# Reading an antibody interface on ribosomal protein bL21

An aspartate on a strand near the target's C-terminus draws several antibody side chains around it, in a site rich in acidic residues and accessible backbone. The target is bL21, a protein of the large subunit of the bacterial ribosome, and the binder is an antibody Fv. All structures here are computed, and whether a mutation helps, harms or leaves binding alone is calculated rather than measured.

Target sequence: MYAIIETGGKQLKVEEGQSIYVEKVDAADGENVTFDKVLVVGGDETKVGAPYVDGATVTASVDKQGRQQKITVFKYKPKKNYKRKQGHRQPYTKLTVDKINA

Starting design: VH: EVQLVQSGAEVKKPGESLKISCKGSGYTLTSNQVGWVRQMPGKGLEWMGYIYLSNSNARYSEKFKVQVTISADKSISTAYLQWSSLKASDTAMYYCARPVGGKSRTEALHVWGQGTLVTVSS VL: DIVMTQTPLSLSVTPGQPASISCRSSQSLVDSKGYTFLHWYLQKPGQSPQLLIYEASKRASGVPDRFSGSGSGTDFTLKISRVEAEDVGVYYCMQDRRLPSTFGQGTKVEIK

Structure prediction before any mutation:
Amino acid sequence: MYAIIETGGKQLKVEEGQSIYVEKVDAADGENVTFDKVLVVGGDETKVGAPYVDGATVTASVDKQGRQQKITVFKYKPKKNYKRKQGHRQPYTKLTVDKINA
Amino acid sequence: EVQLVQSGAEVKKPGESLKISCKGSGYTLTSNQVGWVRQMPGKGLEWMGYIYLSNSNARYSEKFKVQVTISADKSISTAYLQWSSLKASDTAMYYCARPVGGKSRTEALHVWGQGTLVTVSS
Amino acid sequence: DIVMTQTPLSLSVTPGQPASISCRSSQSLVDSKGYTFLHWYLQKPGQSPQLLIYEASKRASGVPDRFSGSGSGTDFTLKISRVEAEDVGVYYCMQDRRLPSTFGQGTKVEIK
Repeated sequence: MYAIIETGGKQLKVEEGQSIYVEKVDAADGENVTFDKVLVVGGDETKVGAPYVDGATVTASVDKQGRQQKITVFKYKPKKNYKRKQGHRQPYTKLTVDKINA
Repeated sequence: EVQLVQSGAEVKKPGESLKISCKGSGYTLTSNQVGWVRQMPGKGLEWMGYIYLSNSNARYSEKFKVQVTISADKSISTAYLQWSSLKASDTAMYYCARPVGGKSRTEALHVWGQGTLVTVSS
Repeated sequence: DIVMTQTPLSLSVTPGQPASISCRSSQSLVDSKGYTFLHWYLQKPGQSPQLLIYEASKRASGVPDRFSGSGSGTDFTLKISRVEAEDVGVYYCMQDRRLPSTFGQGTKVEIK
């Protein structure tokens, strides 16, 4: 059984026990979090939401908070002479998918 | 119906190794998570950790992380709790437990094994 | 770790009378979406624990309606409207809001 969830403006296919990386969720390490924007629950019978499957949730727990490897970001402002090199590391949350509730 | 059947009681000496099992049966193993709970004689319940049978991903309470190993064999729907060197303080009842599918958004433990009594004495 | 504190630790009840057990957590068990991560279990003498109430107020399958749960945030209550002989055992609250999951100390319920 799998689900497709929406978080951080992205869609992710998830399965129970899977480690996933999502855009930072404001939660402590070990904290249980719930995703209620479930687009699809797949398995023996597939449920497709319009847009979300009613009553479906995905529960996960926080493994750690982290930042991706450093990338270089140029911030451009059309009204200004702005050319500043700025290191940026996108925050992420590593989760373990604990339960798909359909 | 889902059932969890644990291996039988064990009497061991300090320093010995031990591996106890928890086998799931029944038609619906919709959650592949198996948790372990310790109950020391005359004491309350302590959550030890859990494992996913599908990929053997295990999570531990920090208290137990170095004391036990949680493992799985998904081909026989079995989770294991293992000590490399038992101590007298490991004497306890050990339960496995599983959440089940449904509309619960939490991991409430709906199905419990019968328990495995481990006695460690010289 | 989230500490779960139950009161009373022991309760002696006349058959047919109500009982009430309190559980307090050291941190809120309600997430930002309003979901509650508090559960109640009963361990009858000589038996494995069994789930009674999940998500603070929802009865598990097969649990009689004389059992009810309430509360939010850090304060939760299990009520038995009329205690029966079969209700004897130790009651535990448990949280899974944050790993590690933790149980209260237990409340022993006896018939006097």

Binder residues carry the label VH or VL, and unlabelled residues belong to the target. Numbering runs sequentially along each chain and follows no antibody scheme. Each trial mutates the best design so far, called the reference, and is compared with it.

## 1. VH Y52R

VH Y52, in CDR-H2, lies against E16, G17, T96 and D98, hydrogen bonding to D98 and the backbone of V97 and D98. How does arginine fare in these acidic surroundings?

Result: The variant ranks worse and is set aside. The arginine cannot be placed reliably, so no contacts explain the loss.

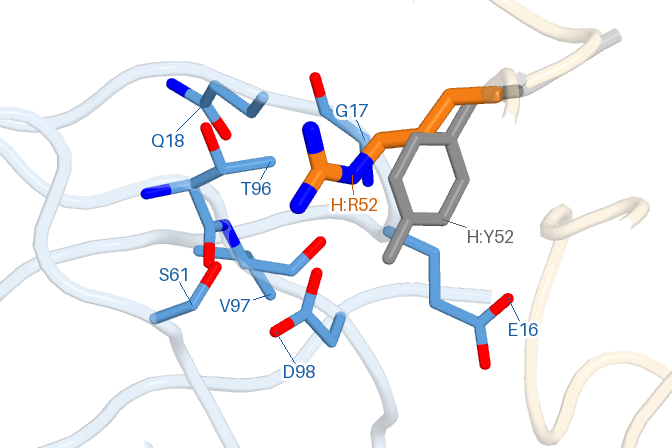
VH Y52R laid onto the earlier pose, with the old side chain gray, the new one orange and target residues, including E16, G17 and D98, blue. Here and below, any dashes link polar atoms that lie close in one sampled model; the text counts only contacts that most of the models share.

## 2. VH R105P

In CDR-H3, VH R105 rests on T57 while its backbone hydrogen bonds to T59. What does proline do here?

Result: Predicted binding is greatly improved, and this becomes the reference. The T59 bond survives, though the T57 contact and the bond from VH Y52 to V97 go. VH K103 now meets A102, and VL R97 adds hydrogen bonds to N32. Proline restricts the backbone and may hold the loop in a shape that suits the target.

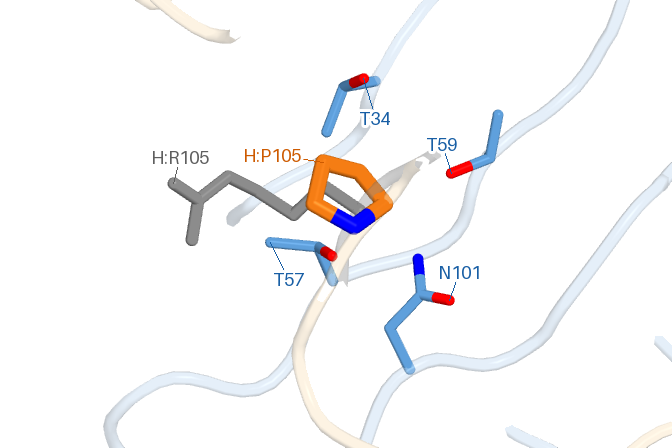
VH R105P beside target T57, T59 and N101.

## 3. VH P99D

VH P99, at the base of CDR-H3, sits against K99. What happens with an aspartate next to that lysine?

Result: The design comes out far behind in the prediction, with no dependable pose. Losing the proline's rigidity or partly burying a charge might be responsible. The proline stays.

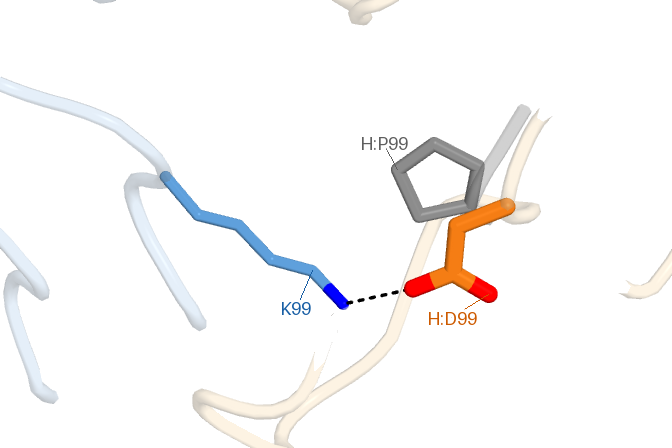
VH P99D near target K99.

## 4. VL R98W

VL R98, in CDR-L3, hydrogen bonds to the D29 backbone and lies along G30 and E31. How does tryptophan compare?

Result: The modelled interface deteriorates sharply, so arginine is kept. Tryptophan touches only E31, and neighbouring VL R97 loses hydrogen bonds to N32. A rigid ring probably cannot reach the backbone as the flexible arginine does.

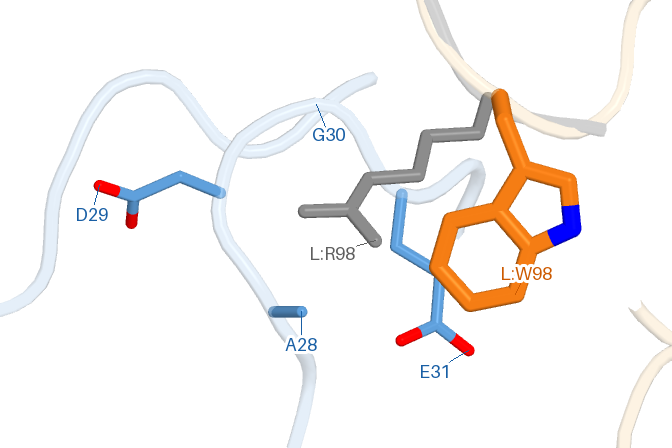
VL R98W with target D29, G30 and E31.

## 5. VH Y52H/VL L99H

VH Y52 contacts E16 and G17 and hydrogen bonds to D98. VL L99, in CDR-L3, rests on G30 and pairs with its backbone. What comes of histidine at both positions?

Result: The pair ranks better and is carried forward. VH H52 retains G17 and the bond to the D98 side chain, while VL H99 keeps both G30 contacts. VH Y50 settles against D98, VH N55 meets G17 more closely and VH S54 bonds to the E16 backbone, although some bonds to T96 and N32 go. The smaller ring may let CDR-H2 sit closer, but neither mutation is tested alone.

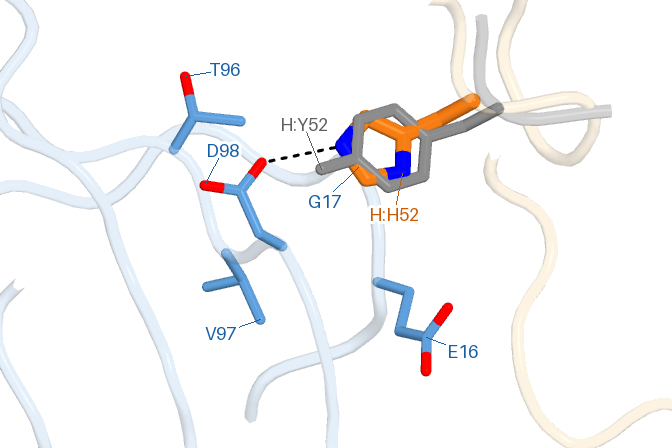
VH Y52H among target E16, G17 and D98.

## 6. VH R59N/VL H99Y

VH R59, in CDR-H2, forms a salt bridge with D63 and hydrogen bonds to S61 and the V62 backbone. VL H99 holds G30. How do asparagine and tyrosine perform?

Result: Predicted binding is much reduced, and the reference stands. The pose is uncertain. Asparagine lacks the charge for a salt bridge, a plausible cost, though the tyrosine may also contribute.

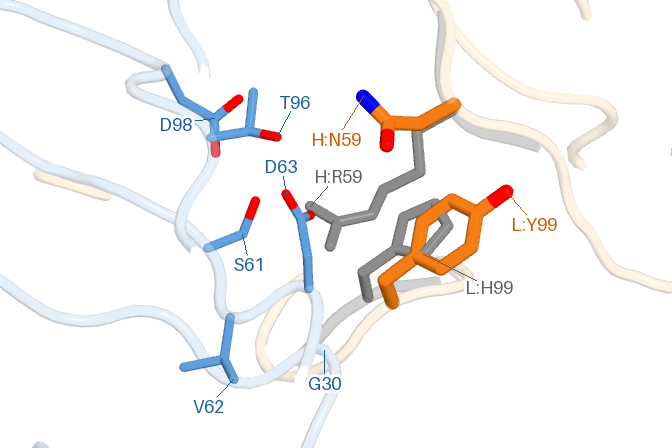
VH R59N/VL H99Y with target G30, S61, V62 and D63.

## 7. VH E107L/VL S101Y

VH E107, in CDR-H3, lies against D98, while VL S101, in CDR-L3, has no lasting target contact. What follows from leucine and tyrosine?

Result: This variant is predicted to bind more tightly and becomes the reference. Leucine contacts D98 and K99, the tyrosine makes no steady contact, and VL R97 regains a bond to N32. Relief of repulsion between two carboxylates is a likely reason, but the effects of the two mutations cannot be separated.

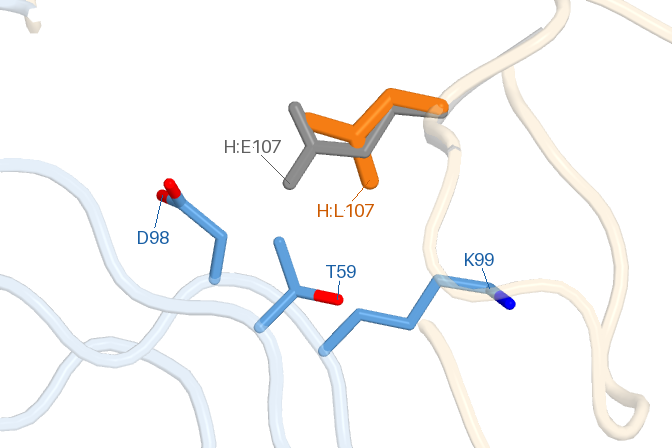
VH E107L beside target D98 and K99.

## 8. VL D31L/VL R98Y

VL D31, in CDR-L1, hydrogen bonds to T34, and VL R98 spans D29 to E31. What if both charges give way to uncharged side chains?

Result: The design ranks worse and is dropped. Leucine only grazes N32 and T34. Tyrosine, like tryptophan earlier, keeps just E31, and VL R97 again loses bonds to N32. Either mutation could account for the decline.

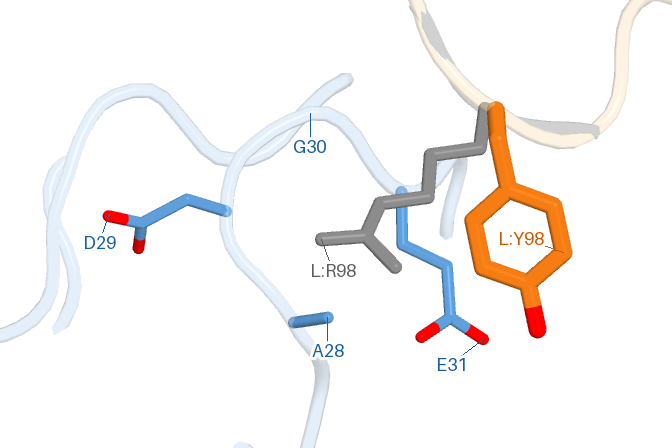
VL R98Y near target D29, G30 and E31.

## 9. VH K103S/VL R97E

VH K103, in CDR-H3, leans on A102. VL R97, in CDR-L3, has a salt bridge to E31 and hydrogen bonds to N32. What do serine and a charge reversal bring?

Result: The variant falls far behind the reference in the prediction and adopts a different pose. Glutamate pairs backbone to backbone with S19, and serine merely brushes R67 and Y92. Repulsion from E31 may drive the shift, though the serine's part is unknown.

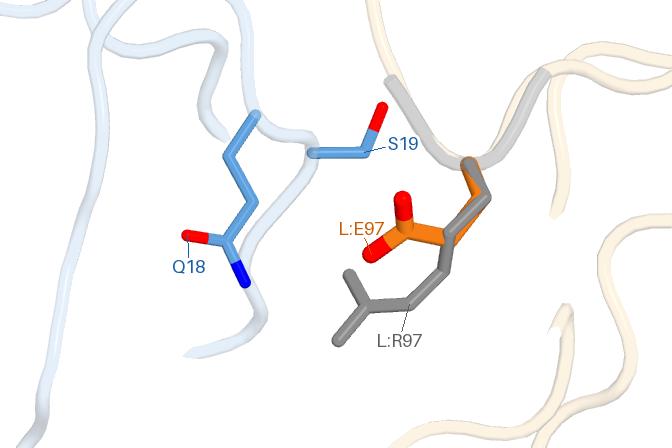
VL R97E near target Q18 and S19, with the old binder laid onto the new pose.

## 10. VH N32L/VH S54R

VH N32, in CDR-H1, bonds to E16 through its own backbone, and VH S54, in CDR-H2, bonds to the backbone of E16. How do leucine and arginine compare?

Result: Predicted binding is essentially unchanged, and the reference is retained. Both bonds persist, and arginine adds a salt bridge to E15. Such a pair may barely repay the cost of displacing water.

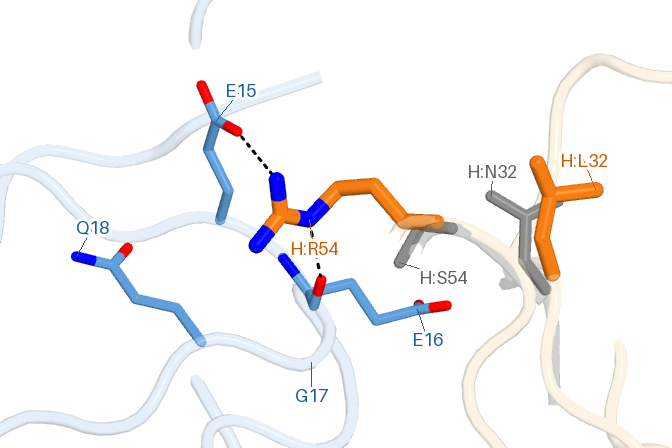
VH N32L/VH S54R with target E15, E16 and G17.

## 11. VH N32L/VL K33Y

VH N32 has its backbone bond to E16, and VL K33, in CDR-L1, forms a salt bridge with D36. What happens when the same leucine is paired with tyrosine here?

Result: The design is predicted to bind more weakly and is not kept. The E16 bond remains. Tyrosine hydrogen bonds to D36 and touches T34, which VL Y35 releases, while VH G102 trades its A102 bond for one to K99. Since the leucine seemed tolerated in trial 10, the lost salt bridge is the likelier cause.

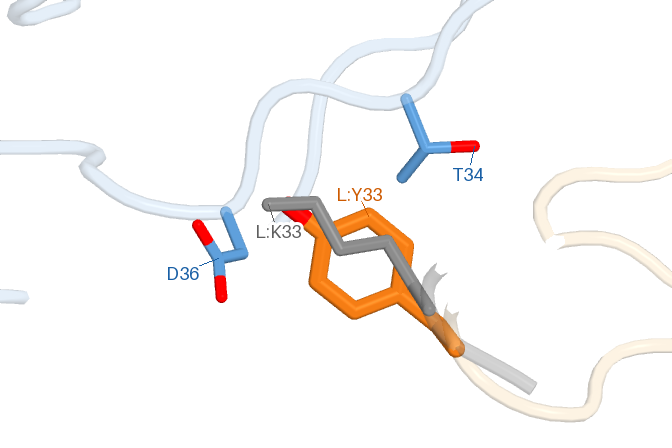
VL K33Y beside target T34 and D36.

## 12. VH P105L/VL R98Y

VH P105 bonds through its backbone to T59, and VL R98 contacts D29, G30 and E31. What is the effect of leucine and tyrosine?

Result: The modelled interface deteriorates greatly, leaving the reference in place. Leucine loses the T59 bond and tyrosine holds only E31. Other contacts shift, with bonds gained at K99 and N32 but losses at D98, T34 and the N32 backbone. The drop exceeds that in trial 8, which is consistent with the proline mattering.

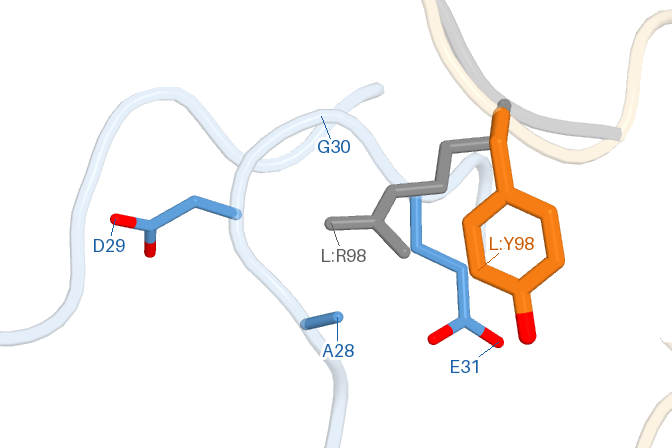
VL R98Y with target A28 through E31.

## 13. VL F37S

VL F37, in CDR-L1, sets its ring against target N32. What does a small polar serine change?

Result: The variant ranks about level, so the reference stays. Serine makes no stable target contact. VL Y101 gains a bond to N32 as VL R97 loses one, and VL K33 reaches T34, which may compensate.

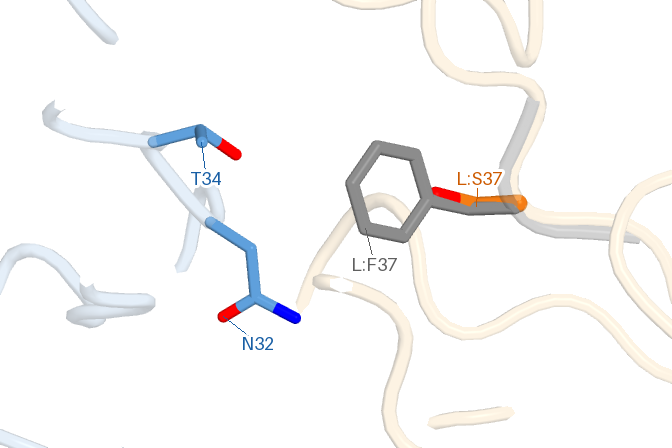
VL F37S near target N32 and T34.

## 14. VL F37A

What if that same ring against target N32 is replaced by alanine, which has no hydroxyl?

Result: Again predicted binding holds about steady, and the reference is unchanged. The ring's contact disappears, and VL Y101 again takes over a bond to N32. Together, the two trials suggest that the ring is dispensable.

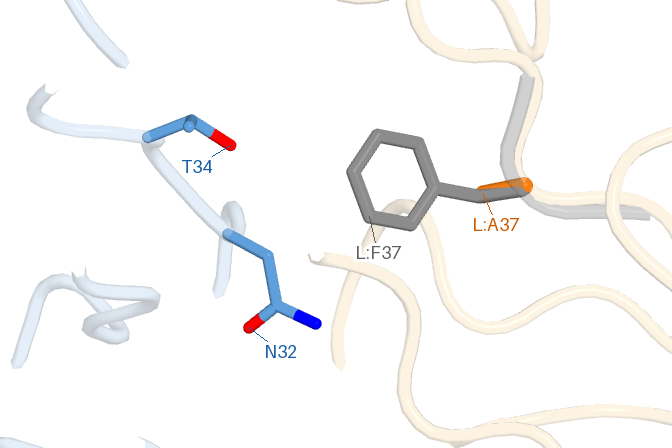
VL F37A near target N32 and T34.

## 15. VH G102Q

VH G102, in CDR-H3, pairs backbone to backbone with A102, the last residue of the target. What does adding a glutamine side chain do?

Result: It comes out behind in the prediction, and glycine stays. The A102 bond is lost, although VH S104 and VH T106 gain backbone bonds to N101 and K99. Glycine may permit a loop shape that larger residues resist.

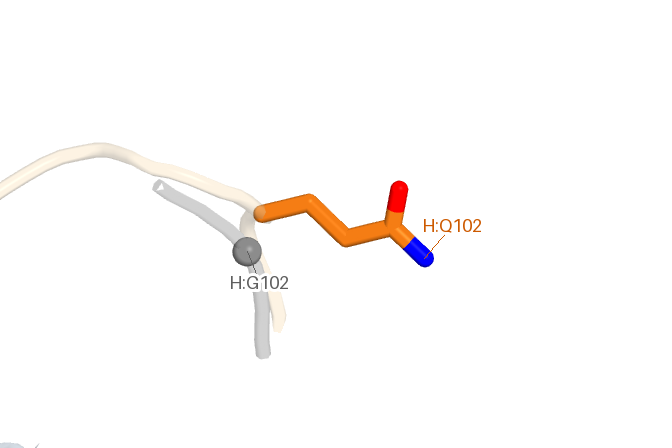
VH G102Q, with no target residue close enough to be drawn.

## 16. VH G102F/VH K103Y

Both VH G102 and VH K103 engage A102. How do two aromatic residues fare?

Result: The variant ranks worse and is not adopted. Tyrosine lies against G55 and A102, but phenylalanine hardly reaches A102 and lacks the backbone bond. This fits the preference for glycine in trial 15, without clearing the tyrosine.

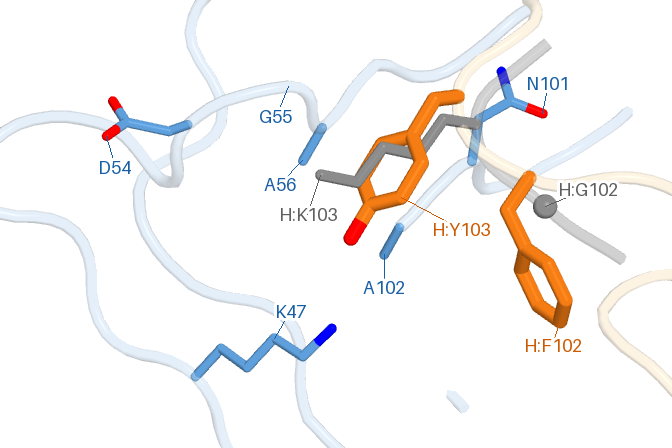
VH G102F/VH K103Y near target G55, N101 and A102.

## What the target wants

The best design is the reference from trial 7, which carries VH Y52H/R105P/E107L and VL L99H/S101Y. It ranks far better than the start, and its interface is predicted with confidence.

Final design: VH: EVQLVQSGAEVKKPGESLKISCKGSGYTLTSNQVGWVRQMPGKGLEWMGYIHLSNSNARYSEKFKVQVTISADKSISTAYLQWSSLKASDTAMYYCARPVGGKSPTLALHVWGQGTLVTVSS VL: DIVMTQTPLSLSVTPGQPASISCRSSQSLVDSKGYTFLHWYLQKPGQSPQLLIYEASKRASGVPDRFSGSGSGTDFTLKISRVEAEDVGVYYCMQDRRHPYTFGQGTKVEIK

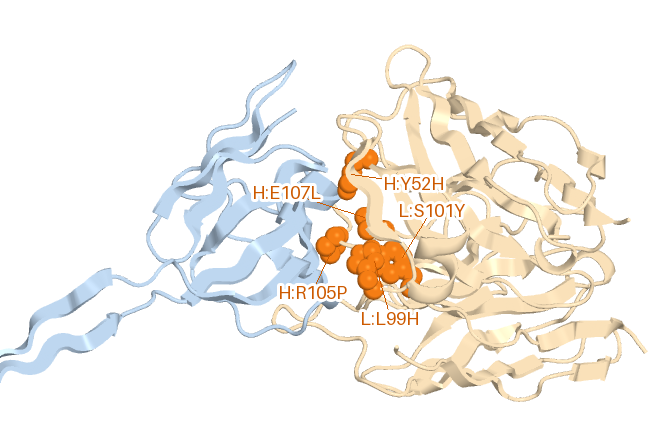
The final complex, with the target pale blue, the binder pale orange and side chains that differ from the start as orange spheres.

Around D98, the predictions favor hydrogen bonding rings at VH Y50 and VH H52, with uncharged VH L107 alongside. Near the other acidic residues they favor long, positive side chains: VH R59 at D63, VL K33 at D36, VL R97 at E31 and VL R98 along the D29 backbone. Several of these preferences rest on paired mutations and are correspondingly less certain.

Backbone hydrogen bonds carry much of the rest, including that of VL H99 to G30. In CDR-H3 the predictions favor VH P99, VH G102 and VH P105, probably for the shape they give the loop. VL F37 can shrink with little predicted effect.

The predictions argue against aromatic replacements for VL R98, larger residues in place of VH G102 and, more tentatively, acidic side chains facing E31 or D98. They also warn against choosing a residue for opposite charge alone, since VH Y52R and VH P99D both offer it and both rank worse.